Tuning an antibody against an ImmA/IrrE peptidase

The starting design is an antibody Fv that sits across several helices and a short strand of its target, an ImmA/IrrE family metallo-endopeptidase from a Clostridiaceae bacterium. However plausible they look, the structures and binding effects here are computed, not measured.

Target: MYERLLSEAEDNDLEVICQPLKGKIKGLYCDKVIVINSNLPTTAEKTCVLAEELGHYYTSCGNIIDTTDTSNRKQEVKARRWAAKRLVPLKSIISAFKASCRNMCEVAEYIGVTEEFLRQAFETYSHIYGIFKEYGRYVIYFDPPGVFEWRENG

Starting design: VH: QVQLLESGGGLVQPGRSLRLSCAASGFNFDDFNMHWVRQPPGKGLEWVSGSDFYGSRTVYADSVKGRFTISRDSAKNSLHLQMNSLRVEDTALYYCAKGDDLSSGDSDFSDVFDIWGQGTMVTVSS VL: AIRMTQSPSSLSASVGDRVTITCRASQSVGSSLNWYQQKPGKAPNLLIYAASSLQSGVPSRFSGSGSGTDFTLTISSLQPEDFATYYCQQTYRQPSTFGGGTKVEIK

Numbering runs sequentially along each chain. Antibody residues are marked heavy or light, and all others belong to the target.

On the helices, heavy D31 forms a salt bridge with R81, heavy F32 rests against I128 and Y129, and heavy CDR-H2 meets Y58, T59, K78 and R81. Heavy CDR-H3 hydrogen-bonds to W82, Y129 and Y135, while the light chain covers E134 to G136. This design is the first running best.

Round 1. What does heavy L102→I do?

Prediction: The variant is a poorer predicted binder. Heavy L102 hydrogen-bonds to Y135 through its backbone. Isoleucine branches closer to the backbone and might strain the loop, but the variant cannot be placed reliably, so the cause is uncertain.

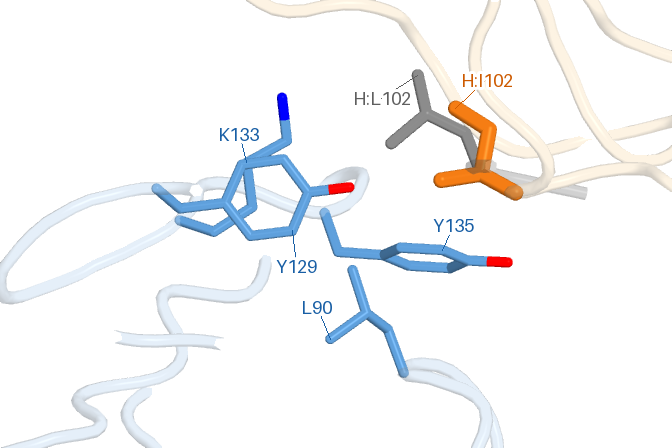
Heavy L102→I laid onto the earlier pose, with the old side chain gray, the new one orange and target L90, Y129, K133 and Y135 blue. Only one of the repeated predictions is pictured each time, with dashes for its possible hydrogen bonds; the text follows the consensus of the predictions, so the two can differ.

Round 2. How does light S53→F fare?

Prediction: Predicted affinity increases. The small CDR-L2 serine only grazes Y135 and G136, whereas phenylalanine lies against both and reaches Y138, probably burying more surface. Heavy Y54 also gains contact with W82. The mutation joins the running best.

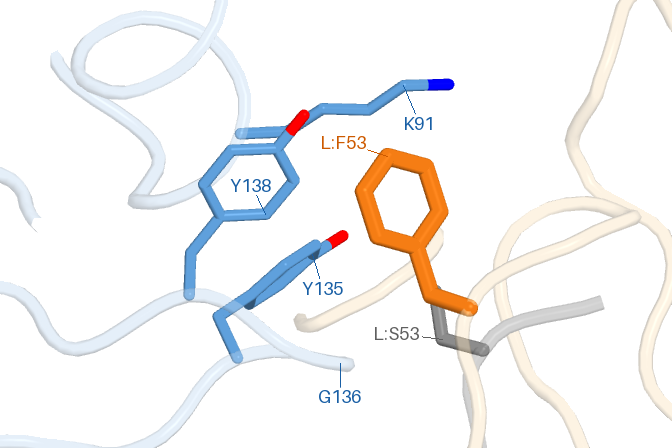
Light S53→F with target K91, Y135, G136 and Y138.

Round 3. What about heavy D100→W?

Prediction: It is predicted to be highly damaging. The CDR-H3 aspartate hydrogen-bonds to Y129, and the variant has no dependable pose. A bulky ring may not fit where a small polar group sits.

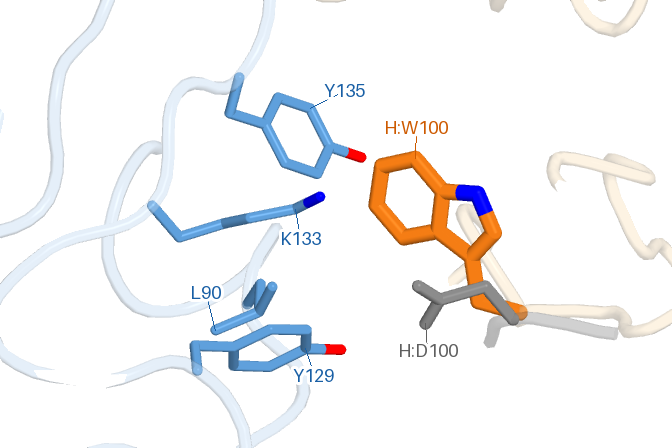
Heavy D100→W with target L90, Y129, K133 and Y135.

Round 4. What happens with heavy Y54→L, S56→I and D108→V?

Prediction: The design is predicted to bind far worse. Beforehand, heavy Y54 leans on Y58, T59 and W82, heavy S56 hydrogen-bonds to the Y58 backbone, and heavy D108 sits near the similarly charged E8. Aliphatic replacements remove that repulsion, but also the ring and the serine hydroxyl. No trustworthy pose shows which matters.

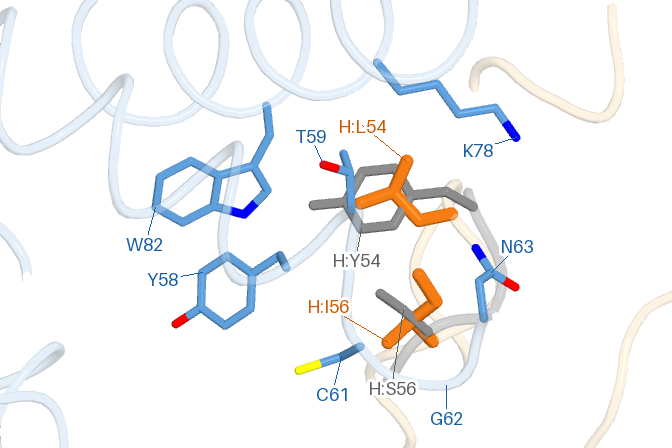
Heavy Y54→L and S56→I near target Y58, T59 and W82.

Round 5. How do light Y49→R, L54→D and S56→F fare?

Prediction: Predicted affinity decreases sharply. Light D54 gains a salt bridge to R137, but light R49 gives up the tyrosine's hydrogen bond to G136 and brings positive charge near K133. Light F56 trades a hydrogen bond to E134 for packing, and heavy L102 loses hold of Y135. These costs apparently outweigh the gains.

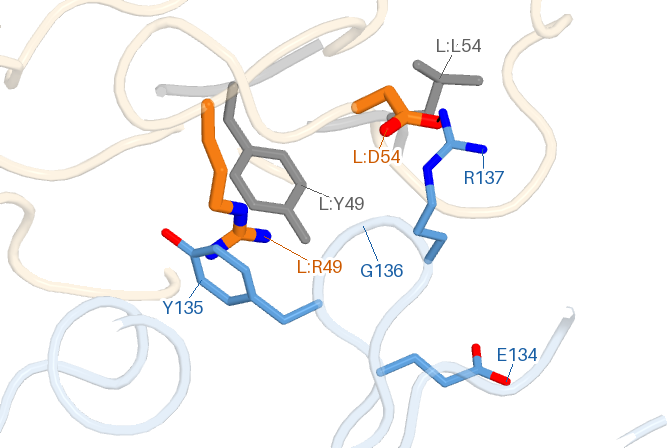
Light Y49→R and L54→D beside target E134 to R137.

Round 6. What do heavy R57→K and light Y92→D do?

Prediction: The pair is predicted to be deleterious. Lysine rests on Y58 just as arginine does, and light position 92 makes no lasting contact either way. Heavy D100 even gains a salt bridge to K133, so the contacts leave this result unexplained.

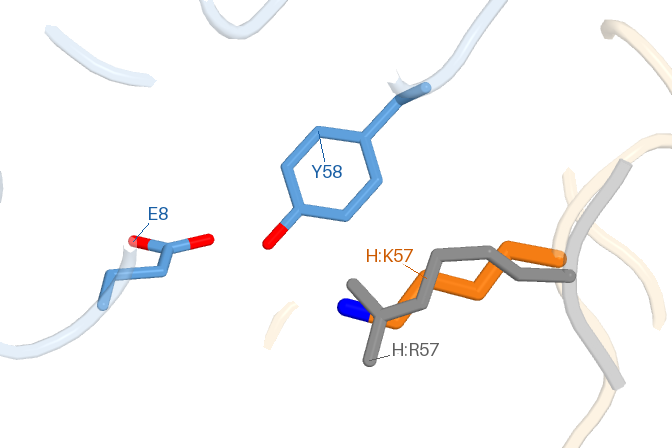
Heavy R57→K with target E8 and Y58.

Round 7. What about heavy G55→E and R57→K with light A50→Q?

Prediction: This is a much poorer predicted binder. In the running best, heavy G55 has no stable contact, heavy R57 meets Y58 and light A50 touches K91. Enlarging two tiny residues could crowd the interface, but the modelled placement is too uncertain to tell.

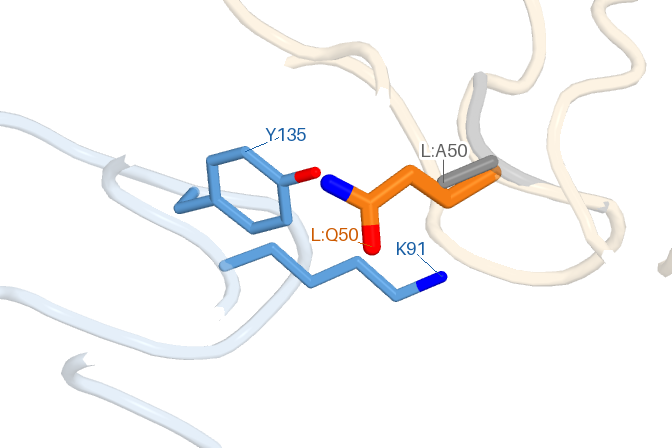
Light A50→Q laid onto the earlier pose, near target K91 and Y135.

Round 8. What comes of heavy S103→G, S104→D and G105→Y?

Prediction: The trio is predicted to be beneficial. This stretch of CDR-H3 hardly reaches the target beforehand. Now heavy D104 forms a salt bridge with K91, while heavy Y105 lies against M1, R4 and P89 and hydrogen-bonds to R86 through its backbone. Heavy G103 makes little contact but may help the loop turn. All three enter the running best.

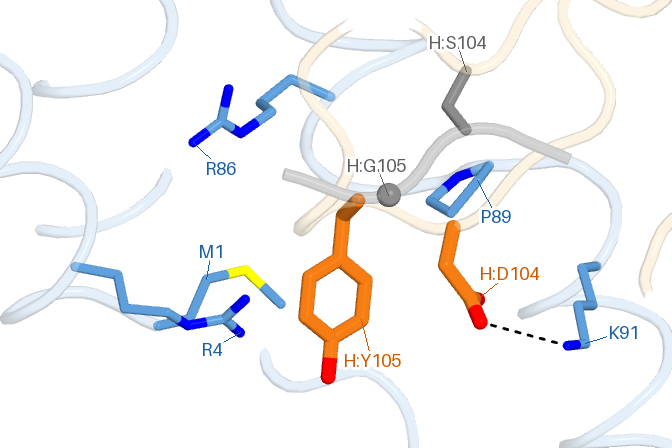
Heavy S104→D and G105→Y near target R4, R86, P89 and K91, with the old binder laid onto the new pose.

Round 9. What does heavy D30→E do?

Prediction: It is predicted to be neutral. Either acid only brushes R81, and heavy S56 loses contact with C61 at no evident cost. The running best keeps aspartate.

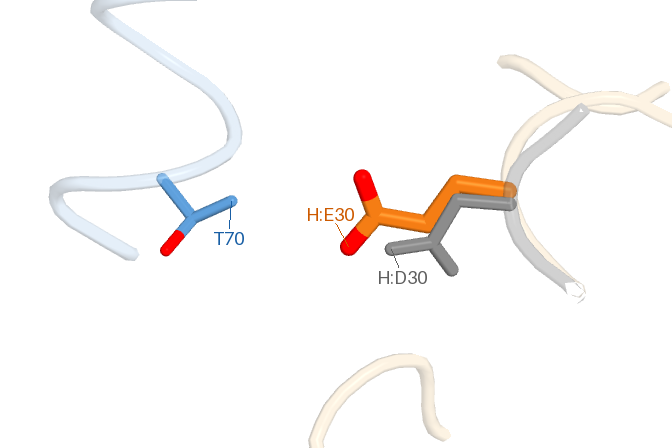
Heavy D30→E with target T70.

Round 10. How do heavy D52→E and S56→G fare?

Prediction: The design is predicted to bind better. The longer heavy E52 reaches W82, adding packing and a hydrogen bond, while glycine gives up serine's bonds to the Y58 and C61 backbones. The antibody shifts: heavy D30 pairs with K78, heavy F53 moves from R81 to W82, and heavy D31 swaps its R81 salt bridge for a backbone bond to K85. A closer fit around W82 may explain the gain. Both mutations carry forward.

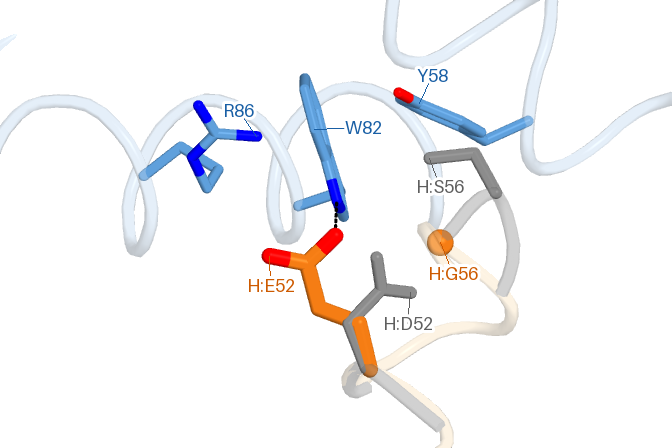
Heavy D52→E and S56→G near target Y58, W82 and R86, with the old binder laid onto the new pose.

Round 11. What about heavy Y54→D?

Prediction: Predicted affinity decreases steeply. Tyrosine spans K78, R81 and W82, but aspartate touches only K78. The pose moves, breaking the links from heavy D30 to K78 and heavy E52 to W82. Even among positive residues, a broad ring seems more useful here than a negative charge.

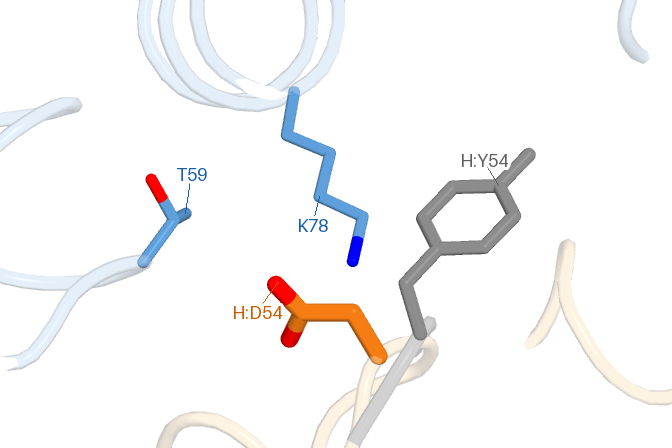
Heavy Y54→D near target T59 and K78, with the old binder laid onto the new pose.

Round 12. What happens with heavy N28→S, G55→P and D101→E?

Prediction: The set is predicted to be strongly deleterious. Heavy D101 pairs with K85, hydrogen-bonds to Y129 and nestles against L90, whereas glutamate just rests on Y135, suggesting that length matters. Heavy P55 gains contacts with Y58, T59 and W82, but in the shifted pose heavy Y54 leaves R81 and W82. Heavy position 28 loses only a faint touch on H127.

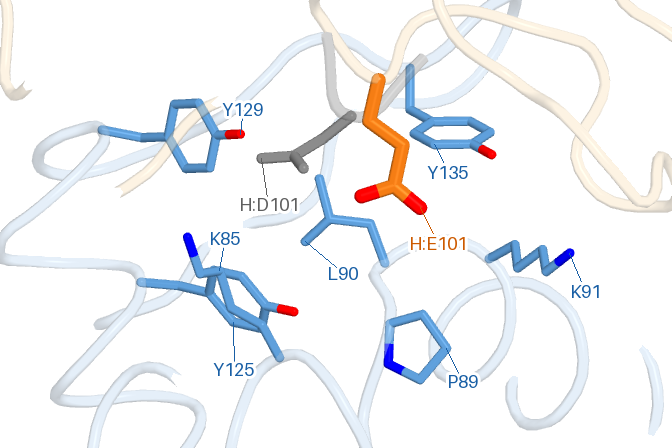
Heavy D101→E among target K85, L90, Y129 and Y135.

Round 13. How does heavy F53→W fare?

Prediction: The variant is predicted to bind worse. Phenylalanine sits on W82 and K85, while tryptophan settles on K78 and R81. The larger ring seems to displace the antibody, parting heavy E52 from W82 and breaking heavy D30's salt bridge.

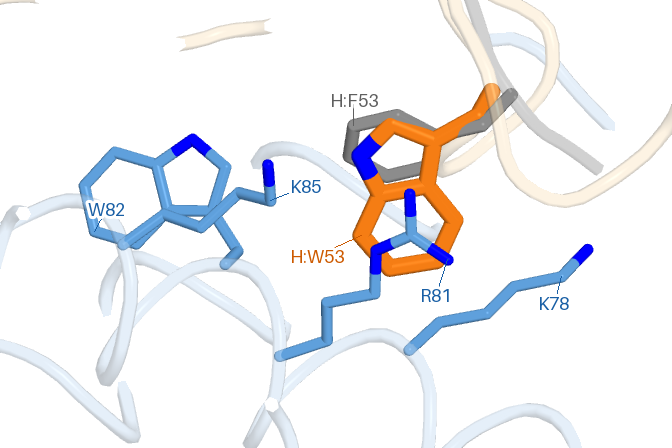
Heavy F53→W near target K78, R81, W82 and K85, with the old binder laid onto the new pose.

Round 14. What does heavy S107→D do?

Prediction: It is predicted to be tolerated, with no clear gain. Neither residue holds a contact with the target, and serine stays.

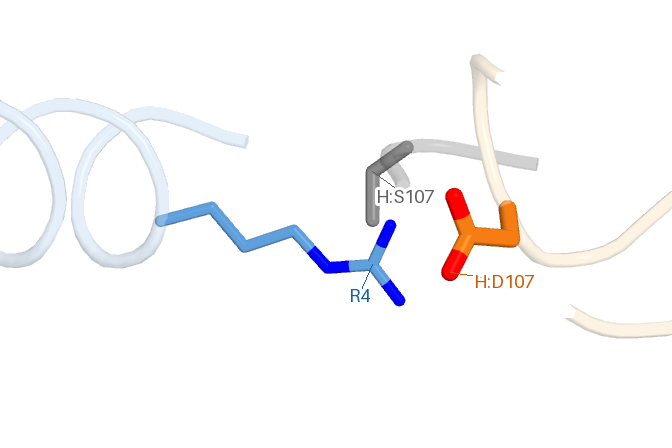
Heavy S107→D with target R4.

Round 15. What comes of heavy E52→N, L102→I and S107→D?

Prediction: The result is a far poorer predicted binder. The shorter heavy N52 loses W82, the pose shifts, and heavy D30 loses its K78 salt bridge. Heavy I102 keeps the Y135 contacts and heavy D107 stays unengaged. That points toward the asparagine, although the isoleucine alone was unfavorable in round 1.

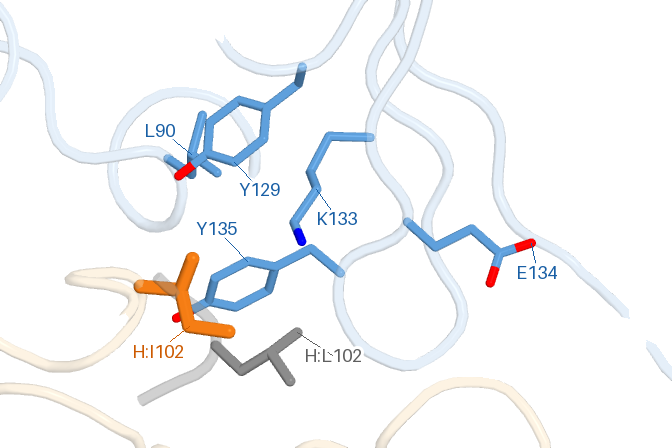
Heavy L102→I among target L90, Y129, K133 and Y135.

Round 16. What about heavy D30→N and R57→E?

Prediction: Predicted affinity decreases. Neutral heavy N30 cannot keep the salt bridge to K78. Reversing the charge at heavy position 57 exchanges a bridge to E8 for one to R86, leaving a like charge nearby either way. Heavy D101 also loses packing against L90 and Y129, so several losses may contribute.

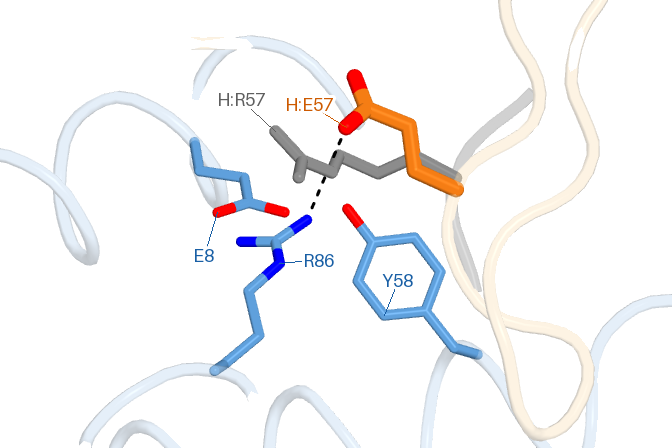
Heavy R57→E with target E8, Y58 and R86.

Round 17. How do heavy D31→S and Y54→S with light Y49→K fare?

Prediction: Together they are predicted to be very damaging. Both serines make backbone hydrogen bonds, but heavy S31 loses the packing against I128, and heavy S54 cannot cover K78, R81 and W82. Light K49 touches Y135 yet puts positive charge near K133, as arginine did. The antibody shifts, and heavy E52 lets go of W82.

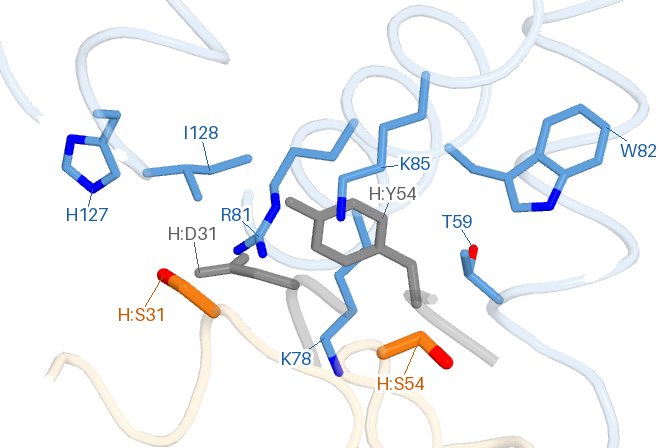
Heavy Y54→S and D31→S near target K78, R81, W82 and I128.

The overall best is the design from round 10, which is predicted to bind far better than the start and has a confidently modelled interface. It carries light S53→F and heavy D52→E, S56→G, S103→G, S104→D and G105→Y.

Final design: VH: QVQLLESGGGLVQPGRSLRLSCAASGFNFDDFNMHWVRQPPGKGLEWVSGSEFYGGRTVYADSVKGRFTISRDSAKNSLHLQMNSLRVEDTALYYCAKGDDLGDYDSDFSDVFDIWGQGTMVTVSS VL: AIRMTQSPSSLSASVGDRVTITCRASQSVGSSLNWYQQKPGKAPNLLIYAASFLQSGVPSRFSGSGSGTDFTLTISSLQPEDFATYYCQQTYRQPSTFGGGTKVEIK

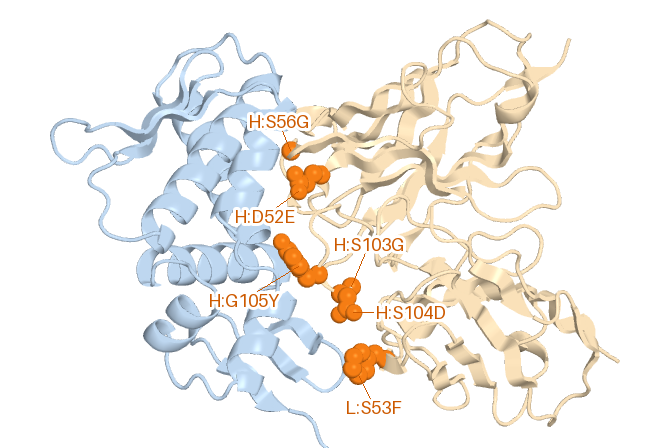
The final complex, with the target pale blue, the antibody pale orange and side chains that differ from the start as orange spheres.

The predictions favor a binder that surrounds W82 with glutamate at heavy 52, phenylalanine at heavy 53 and tyrosine at heavy 54. They also favor aspartates facing the target's lysines: heavy D30 at K78, heavy D100 at K133, heavy D101 at K85 and heavy D104 at K91. Rings extend the interface, with heavy F32 on I128 and Y129, heavy Y105 on P89 and light F53 on G136, while the backbones of heavy L102 and G103 hold Y135. Of the retained mutations, only light S53→F shows its predicted benefit alone; the others earn credit as groups.

The predictions argue against tryptophan at heavy 53 or 100, isoleucine at heavy 102 and losing the ring at heavy 54. More tentatively, since these came with other mutations, they disfavor positive charge at light 49, a longer acid at heavy 101 and replacing heavy G55 or R57. A new salt bridge is not enough to raise predicted affinity when existing packing and hydrogen bonds are lost along the way.